Changing a minibinder against an ABM domain-containing protein

The target is an ABM domain-containing protein from Pseudomonadota: MIAVYASCIVLPEKQAEFEKVAREFIRASRGHAGCLQYECGKVTDKITEYAFVEKWASQADLDAHLAHEFFVQNAPRLIELTANGLTIDTLELLAA

The starting binder is: SEKERLKREAVEQFEKEVAFKYRVMERAAPAYAAKLRERAGLPDGAPLGPADQAEFERYMREAAELFDGVLDILREKMEARLAEIDRQ

The two are predicted to dock like this:
């Protein structure tokens, strides 16, 4: 099981457009095999920061998601709206 | 200096995101081939039929072109950040 935390800075004038595109990513990604959770939100107490919080059943499912035609074709739309791209971390989740 | 530290940080952020994109592209080929095999009812690692092989090759070309475009966007943003730092 793999989690993803991906964050970015979005300029105030781009926030409405970013949220529109991010919702498209949420809707599409939740339909991809092995997607257990896919969310995007504004970081609390930050003005211009957003984060994607995701969970995938396996590394293979995450790889397929990132290679999916929707993601490949639309990632430039998302990246262009950010100040400096995204900082992306993947996590192997601890068992509890 | 502060300017040199900020510029180094901007370059490091660019390099990290580029490295991530290269890892995604490296994994994209086997991931997409696996999708085509599943659709065709083929076992893992089996050769694709001619039509699926042509689709795979088209996907890889289109993905590579989009990947190059993303790298251009990231480089432009990094360069703009460096110029902003120099003006401070």
């Amino acid at each position: 099981m793999i989690a993803v935390y991906a964050s970015c800075i979005v300029l105030p004038e781009k926030q409405a457009e970013f949220e529109k595109v991010a919702r498209e990513f949420i809707r599409a990604s939740r339909g991809h095999a092995g997607c257990l959770q896919y969310e995007c939100g504004k970081v609390t107490d930050k003005i211009t920061e957003y984060a994607f919080v995701e969970k995938w059943a396996s590394q293979a499912d995450l790889d397929a998601h990132l290679a999916h035609e929707f993601f490949v074709q639309n990632a430039p739309r998302l990246i262009e709206l950010t100040a400096n791209g995204l900082t992306i971390d993947t996590l192997e989740l601890l068992a509890a | 200096s502060e300017k040199e530290r900020l510029k180094r940080e901007a370059v490091e952020q660019f390099e990290k995101e580029v490295a991530f994109k290269y890892r995604v592209m490296e994994r994209a080929a086997p991931a997409y081939a696996a999708k085509l095999r599943e659709r065709a009812g083929l076992p893992d690692g089996a050769p694709l039929g001619p039509a699926d092989q042509a689709e795979f090759e088209r996907y890889m070309r289109e993905a590579a072109e989009l990947f190059d475009g993303v790298l251009d966007i990231l480089r432009e943003k990094m360069e703009a950040r460096l110029a902003e730092i120099d003006r401070q």

All structures and effects described here are computed predictions rather than measurements.

Problem: The starting binder is the first reference, the design to beat. Its E17, in the first helix, only grazes target I79 and L86. What does E17->L do?

Solution: The change is expected to help greatly, and this variant becomes the reference. L17 rests against target G85, and the binder shifts, bringing its F20 and V24 onto target F71 while giving up some other contacts. The likely benefit is the removal of a charge from largely nonpolar surroundings.

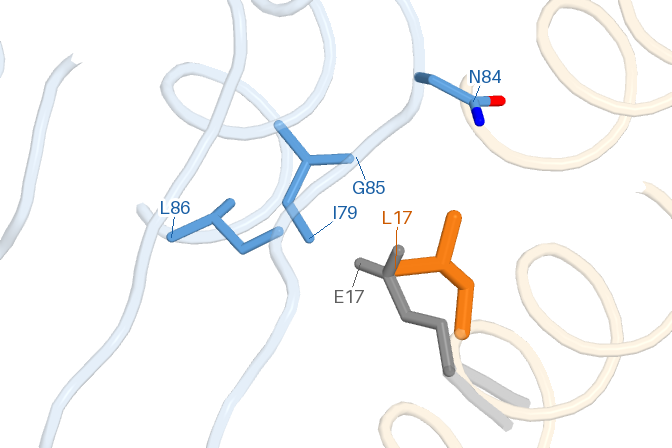
Binder E17->L near target I79, N84, G85 and L86, with the old side chain gray, the new one orange and target residues blue. The close-ups each come from a single predicted structure, whose polar contacts are dashed; a bond that most other predictions lack is treated as absent in the text.

Problem: In the binder's second helix, Y59 lies against target E69, and V70 against target P76, I79 and E80. How does Y59->R + V70->F fare?

Solution: The predicted effect is strongly negative, and the binder cannot be placed reliably. Phenylalanine may be too bulky here, but either change could be responsible.

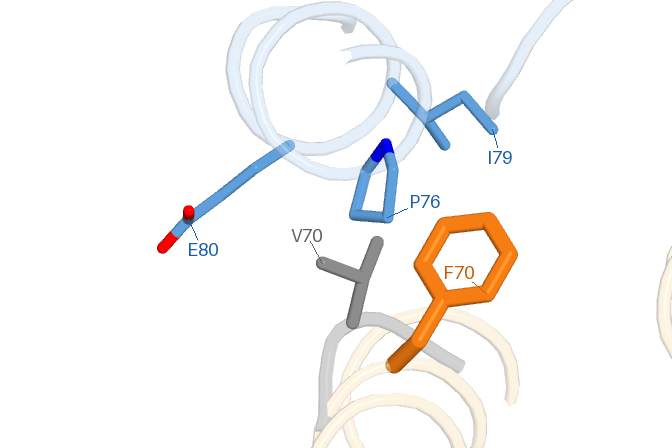
Binder V70->F, overlaid on the reference pose, with target P76, I79 and E80.

Problem: Binder F20, in the first helix, touches target L66, F71 and I88, while binder Y59 meets target E69. What follows from F20->V + Y59->R?

Solution: This pair is expected to hurt badly. No dependable arrangement emerges. Losing two aromatic rings plausibly costs packing, though the trial cannot separate their contributions.

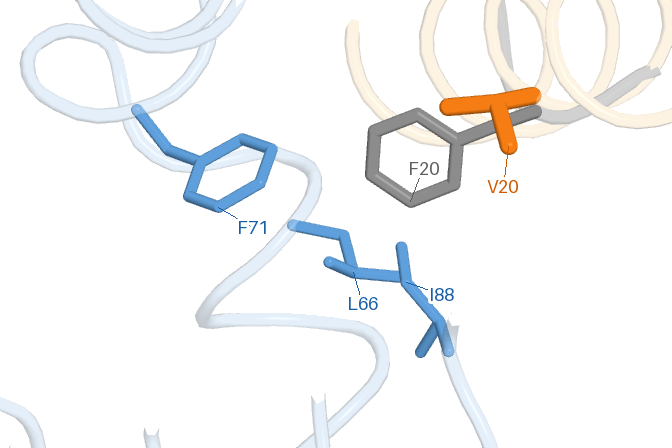
Binder F20->V, overlaid on the reference pose, with target L66, F71 and I88.

Problem: Binder R23, in the first helix, brushes target L66, and binder Y59 leans on target E69. What about R23->E + Y59->K?

Solution: The predicted effect is large and negative, leaving the binder's position uncertain. Lysine could in principle pair with target E69, but any such gain seems outweighed by the lost ring, the charge reversal at binder position 23, or both.

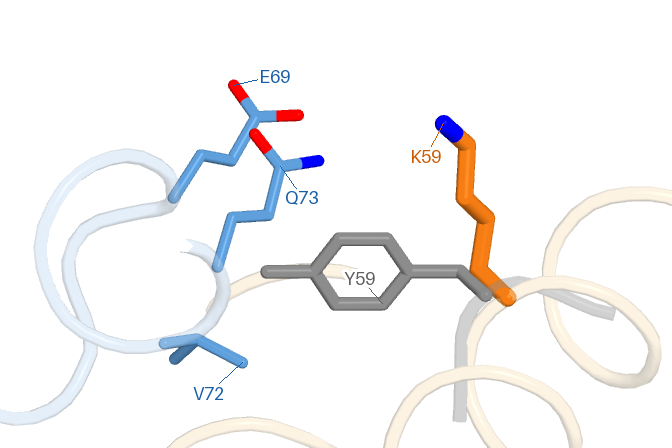
Binder Y59->K, overlaid on the reference pose, with target E69, V72 and Q73.

Problem: Binder V70 sits against P76, I79 and E80 on a target helix. What happens with V70->M alone?

Solution: Methionine is expected to hurt a great deal. With no trustworthy pose to inspect, one can only infer that compact valine fits this spot better than a long, flexible side chain.

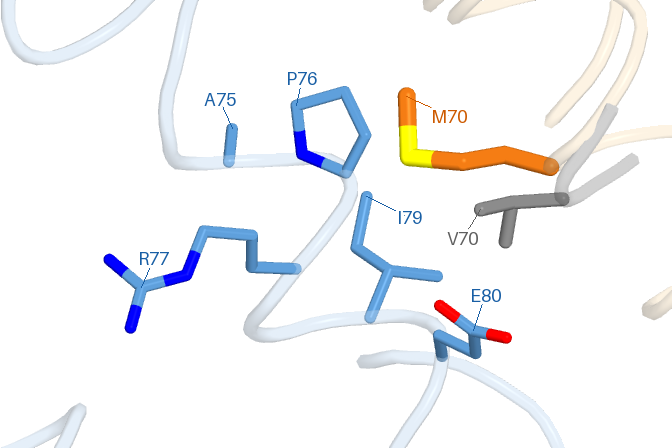
Binder V70->M, overlaid on the reference pose, with target A75, P76, R77, I79 and E80.

Problem: The ring of binder F20 spans target L66, F71 and I88. How does F20->I compare?

Solution: The predicted effect is sharply negative, with no settled placement on the target. Isoleucine is still hydrophobic, so its shape, branched next to the backbone, may be the difficulty.

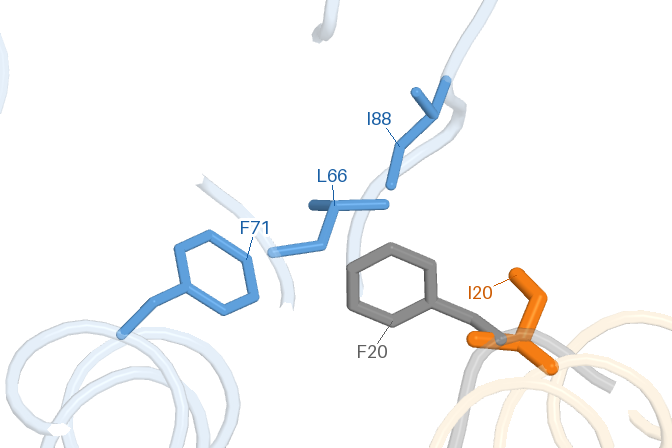
Binder F20->I, overlaid on the reference pose, with target L66, F71 and I88.

Problem: What if the binder instead takes F20->L, facing the same three target residues?

Solution: The prediction is essentially unchanged, and the reference stays. Of those partners, L20 keeps only I88, while binder V24 gains target V72. Leucine, like phenylalanine, branches one carbon farther out than isoleucine or valine, which may explain why it is tolerated.

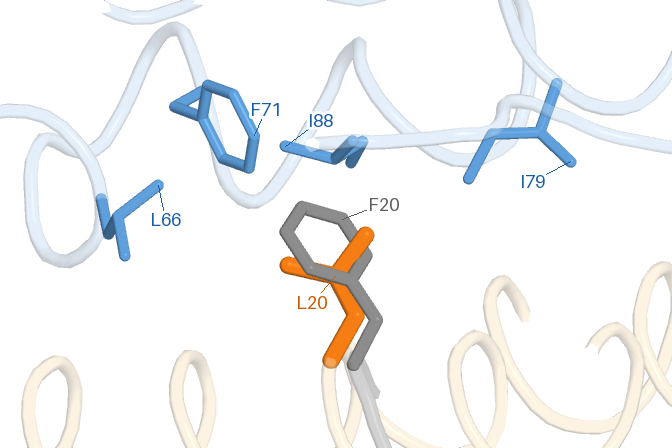
Binder F20->L with target L66, F71, I79 and I88.

Problem: The binder's own L66, in its second helix, contacts target P76. What does L66->I do?

Solution: It is expected to hurt severely. I66 still touches target P76, so the contacts do not explain the result. Isoleucine's lower preference for helices might contribute.

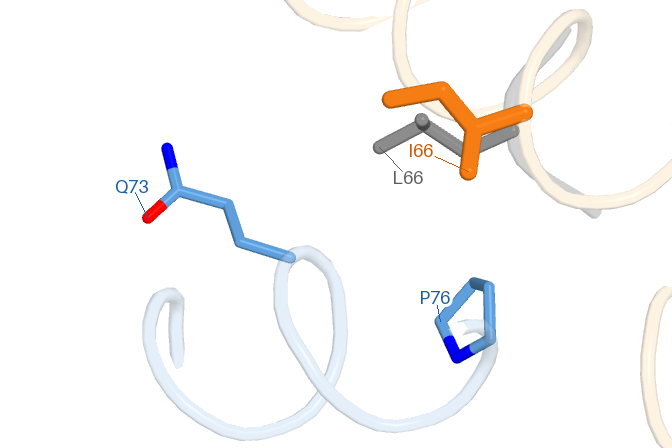
Binder L66->I with target Q73 and P76.

Problem: Binder A28, in the first helix, just reaches target A67 and V72. What comes of A28->I?

Solution: A large negative effect is predicted, and the complex has no reliable arrangement. The gap around alanine may be too narrow for a bigger side chain.

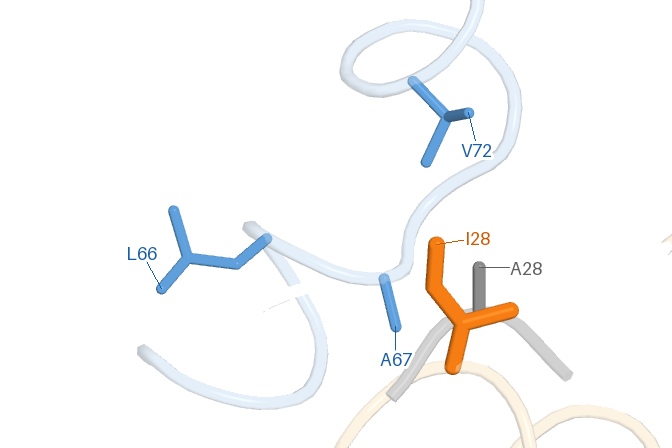
Binder A28->I with target L66, A67 and V72.

Problem: Binder R27, in the first helix, lies along target D63, L66 and A67 and forms a salt bridge with D63. How does R27->W fare?

Solution: Tryptophan is expected to hurt greatly, and no clear pose remains. It cannot supply the salt bridge, and its rigid rings probably fit poorly where arginine can bend.

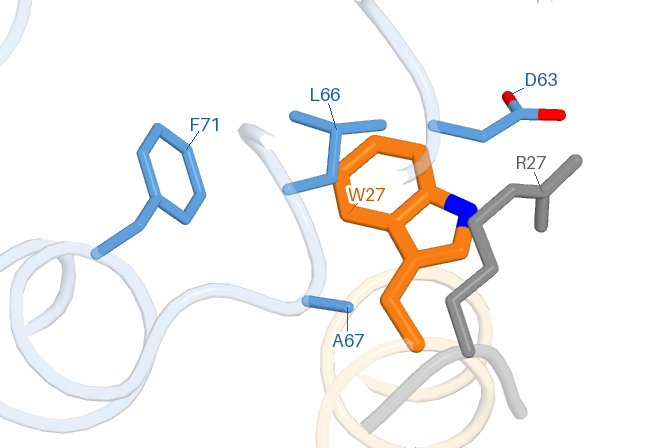
Binder R27->W, overlaid on the reference pose, with target D63, L66, A67 and F71.

Problem: Binder Y32, in the first helix, rests on target E69. Binder K77, in the second, skims target T82 and A83. What does Y32->R + K77->R do?

Solution: The predicted effect is positive, and both changes join L17 in the reference. R32 forms a salt bridge with target E69, while R77 donates hydrogen bonds to the backbone of target E80 and T82. Binder L17 moves from target G85 to I79. Charge pairing and arginine's several hydrogen-bond donors are plausible reasons, but neither change can be credited alone.

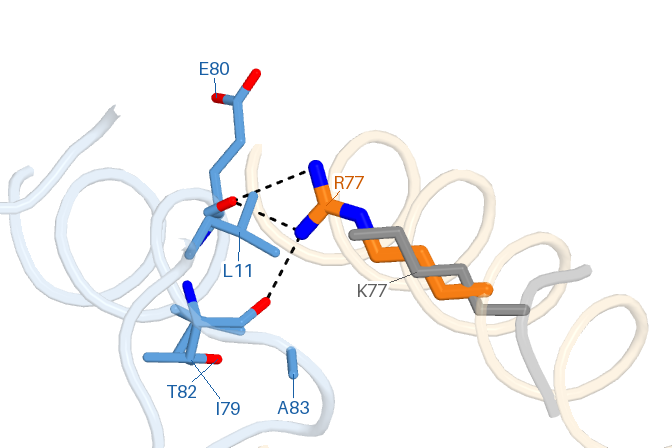
Binder K77->R with target L11, I79, E80, T82 and A83.

Problem: Binder L17 now sits against target I79. What is the effect of L17->Q?

Solution: It is expected neither to help nor to hurt, so the reference keeps leucine. Q17 touches target G85 and hydrogen-bonds to the backbone of target L86, perhaps offsetting the lost hydrophobic contact. Glutamine resembles an uncharged glutamate, which suggests that charge is the drawback of E17.

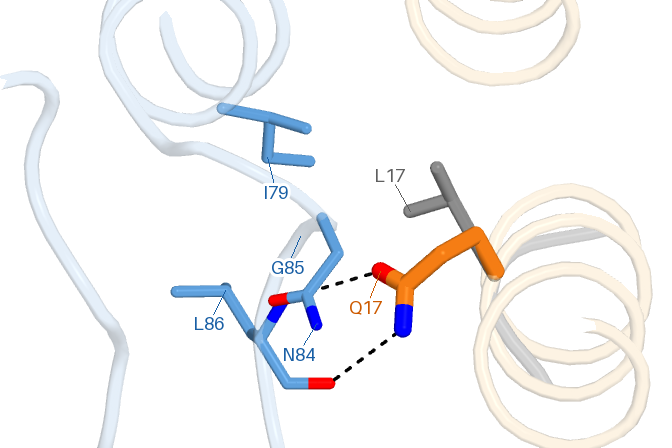
Binder L17->Q with target I79, N84, G85 and L86.

Problem: Binder L17 contacts target I79, and binder R32 pairs with target E69. How does L17->Q + R32->F compare?

Solution: The predicted effect is neutral, and neither change is kept. Q17 makes the same contacts as in the previous trial, while F32 and binder K35 lie against target E69. Packing apparently can replace the salt bridge at position 32, hinting that binder R77 matters to the earlier gain.

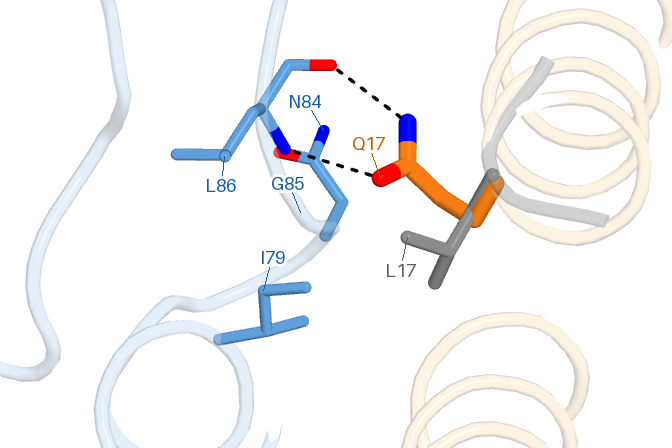
Binder L17->Q, one change of the pair, with target I79, N84, G85 and L86.

Problem: Binder K35, in the first helix, also forms a salt bridge with target E69, and binder L17 meets target I79. What about L17->M + K35->E?

Solution: Little difference is predicted, and the reference stands. M17 reaches target I79, G85 and L86, whereas E35 has no lasting contact. Either that salt bridge is dispensable or methionine makes up for it.

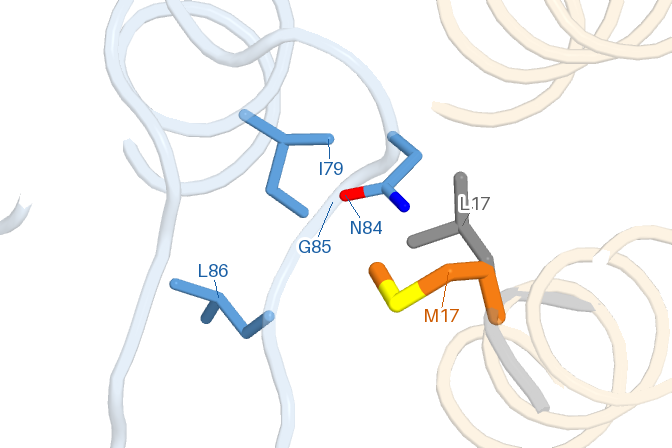
Binder L17->M with target I79, N84, G85 and L86.

Problem: Binder D44 lies in a loop and has no consistent contact with the target. What does D44->P do?

Solution: The prediction hardly moves, and the change is not carried forward. P44 also stays clear of the target, so any stiffening of the loop seems irrelevant to the interface.

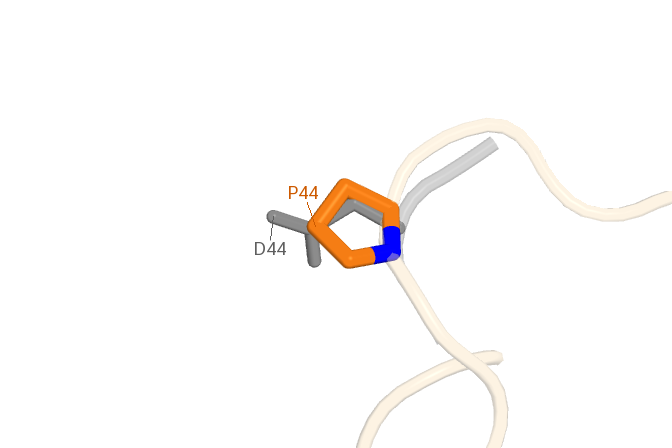
Binder D44->P, with no target residue near enough to draw.

Problem: With binder L17 against target I79, what follows from L17->N?

Solution: No appreciable effect is expected, and leucine stays. Like glutamine, N17 touches target G85 and hydrogen-bonds to the backbone of target L86. The position appears to accept quite different uncharged side chains.

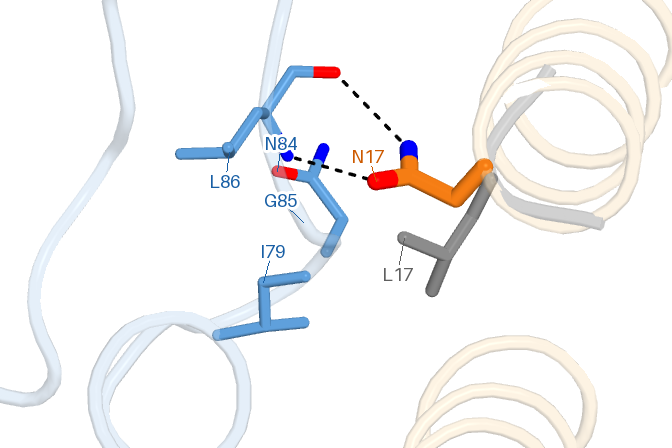
Binder L17->N with target I79, N84, G85 and L86.

The best design overall carries E17->L + Y32->R + K77->R, and its predicted interface is far better than that of the starting binder: SEKERLKREAVEQFEKLVAFKYRVMERAAPARAAKLRERAGLPDGAPLGPADQAEFERYMREAAELFDGVLDILRERMEARLAEIDRQ

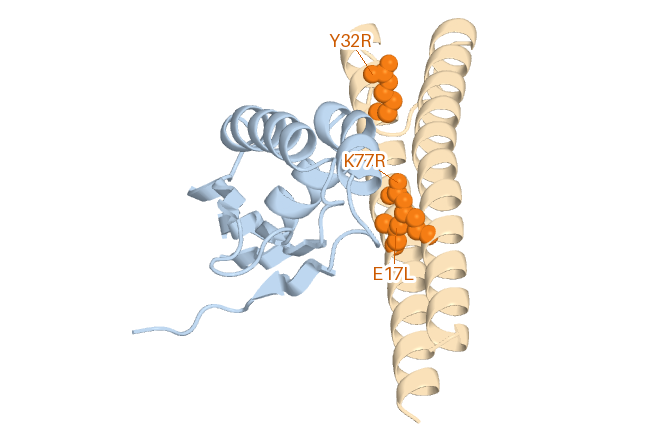
The final complex, with the target pale blue, the binder pale orange and side chains that differ from the start as orange spheres.

Against this target, the predictions favor a closely fitted hydrophobic center. Binder position 20, facing target F71, I79 and I88, takes phenylalanine or leucine. Leucine at 66 and valine at 70 cover the target helix around P76. Binder position 17 is best left uncharged, with leucine, glutamine and asparagine about equal and methionine tolerated within a pair of changes.

Around that center, they favor arginine at binder position 27 against target D63, and probably arginine at 77 for the backbone of target E80 and T82. Binder position 32 can apparently meet target E69 with either arginine or an aromatic ring. Keeping binder Y59 is prudent, since every variant lacking it is predicted to fare much worse, although each also carries another change.

The choices to avoid in the binder are glutamate at 17, isoleucine at 20, 28 or 66, tryptophan at 27, and long or bulky side chains at 70. At these tight positions, shape appears to matter as much as hydrophobicity.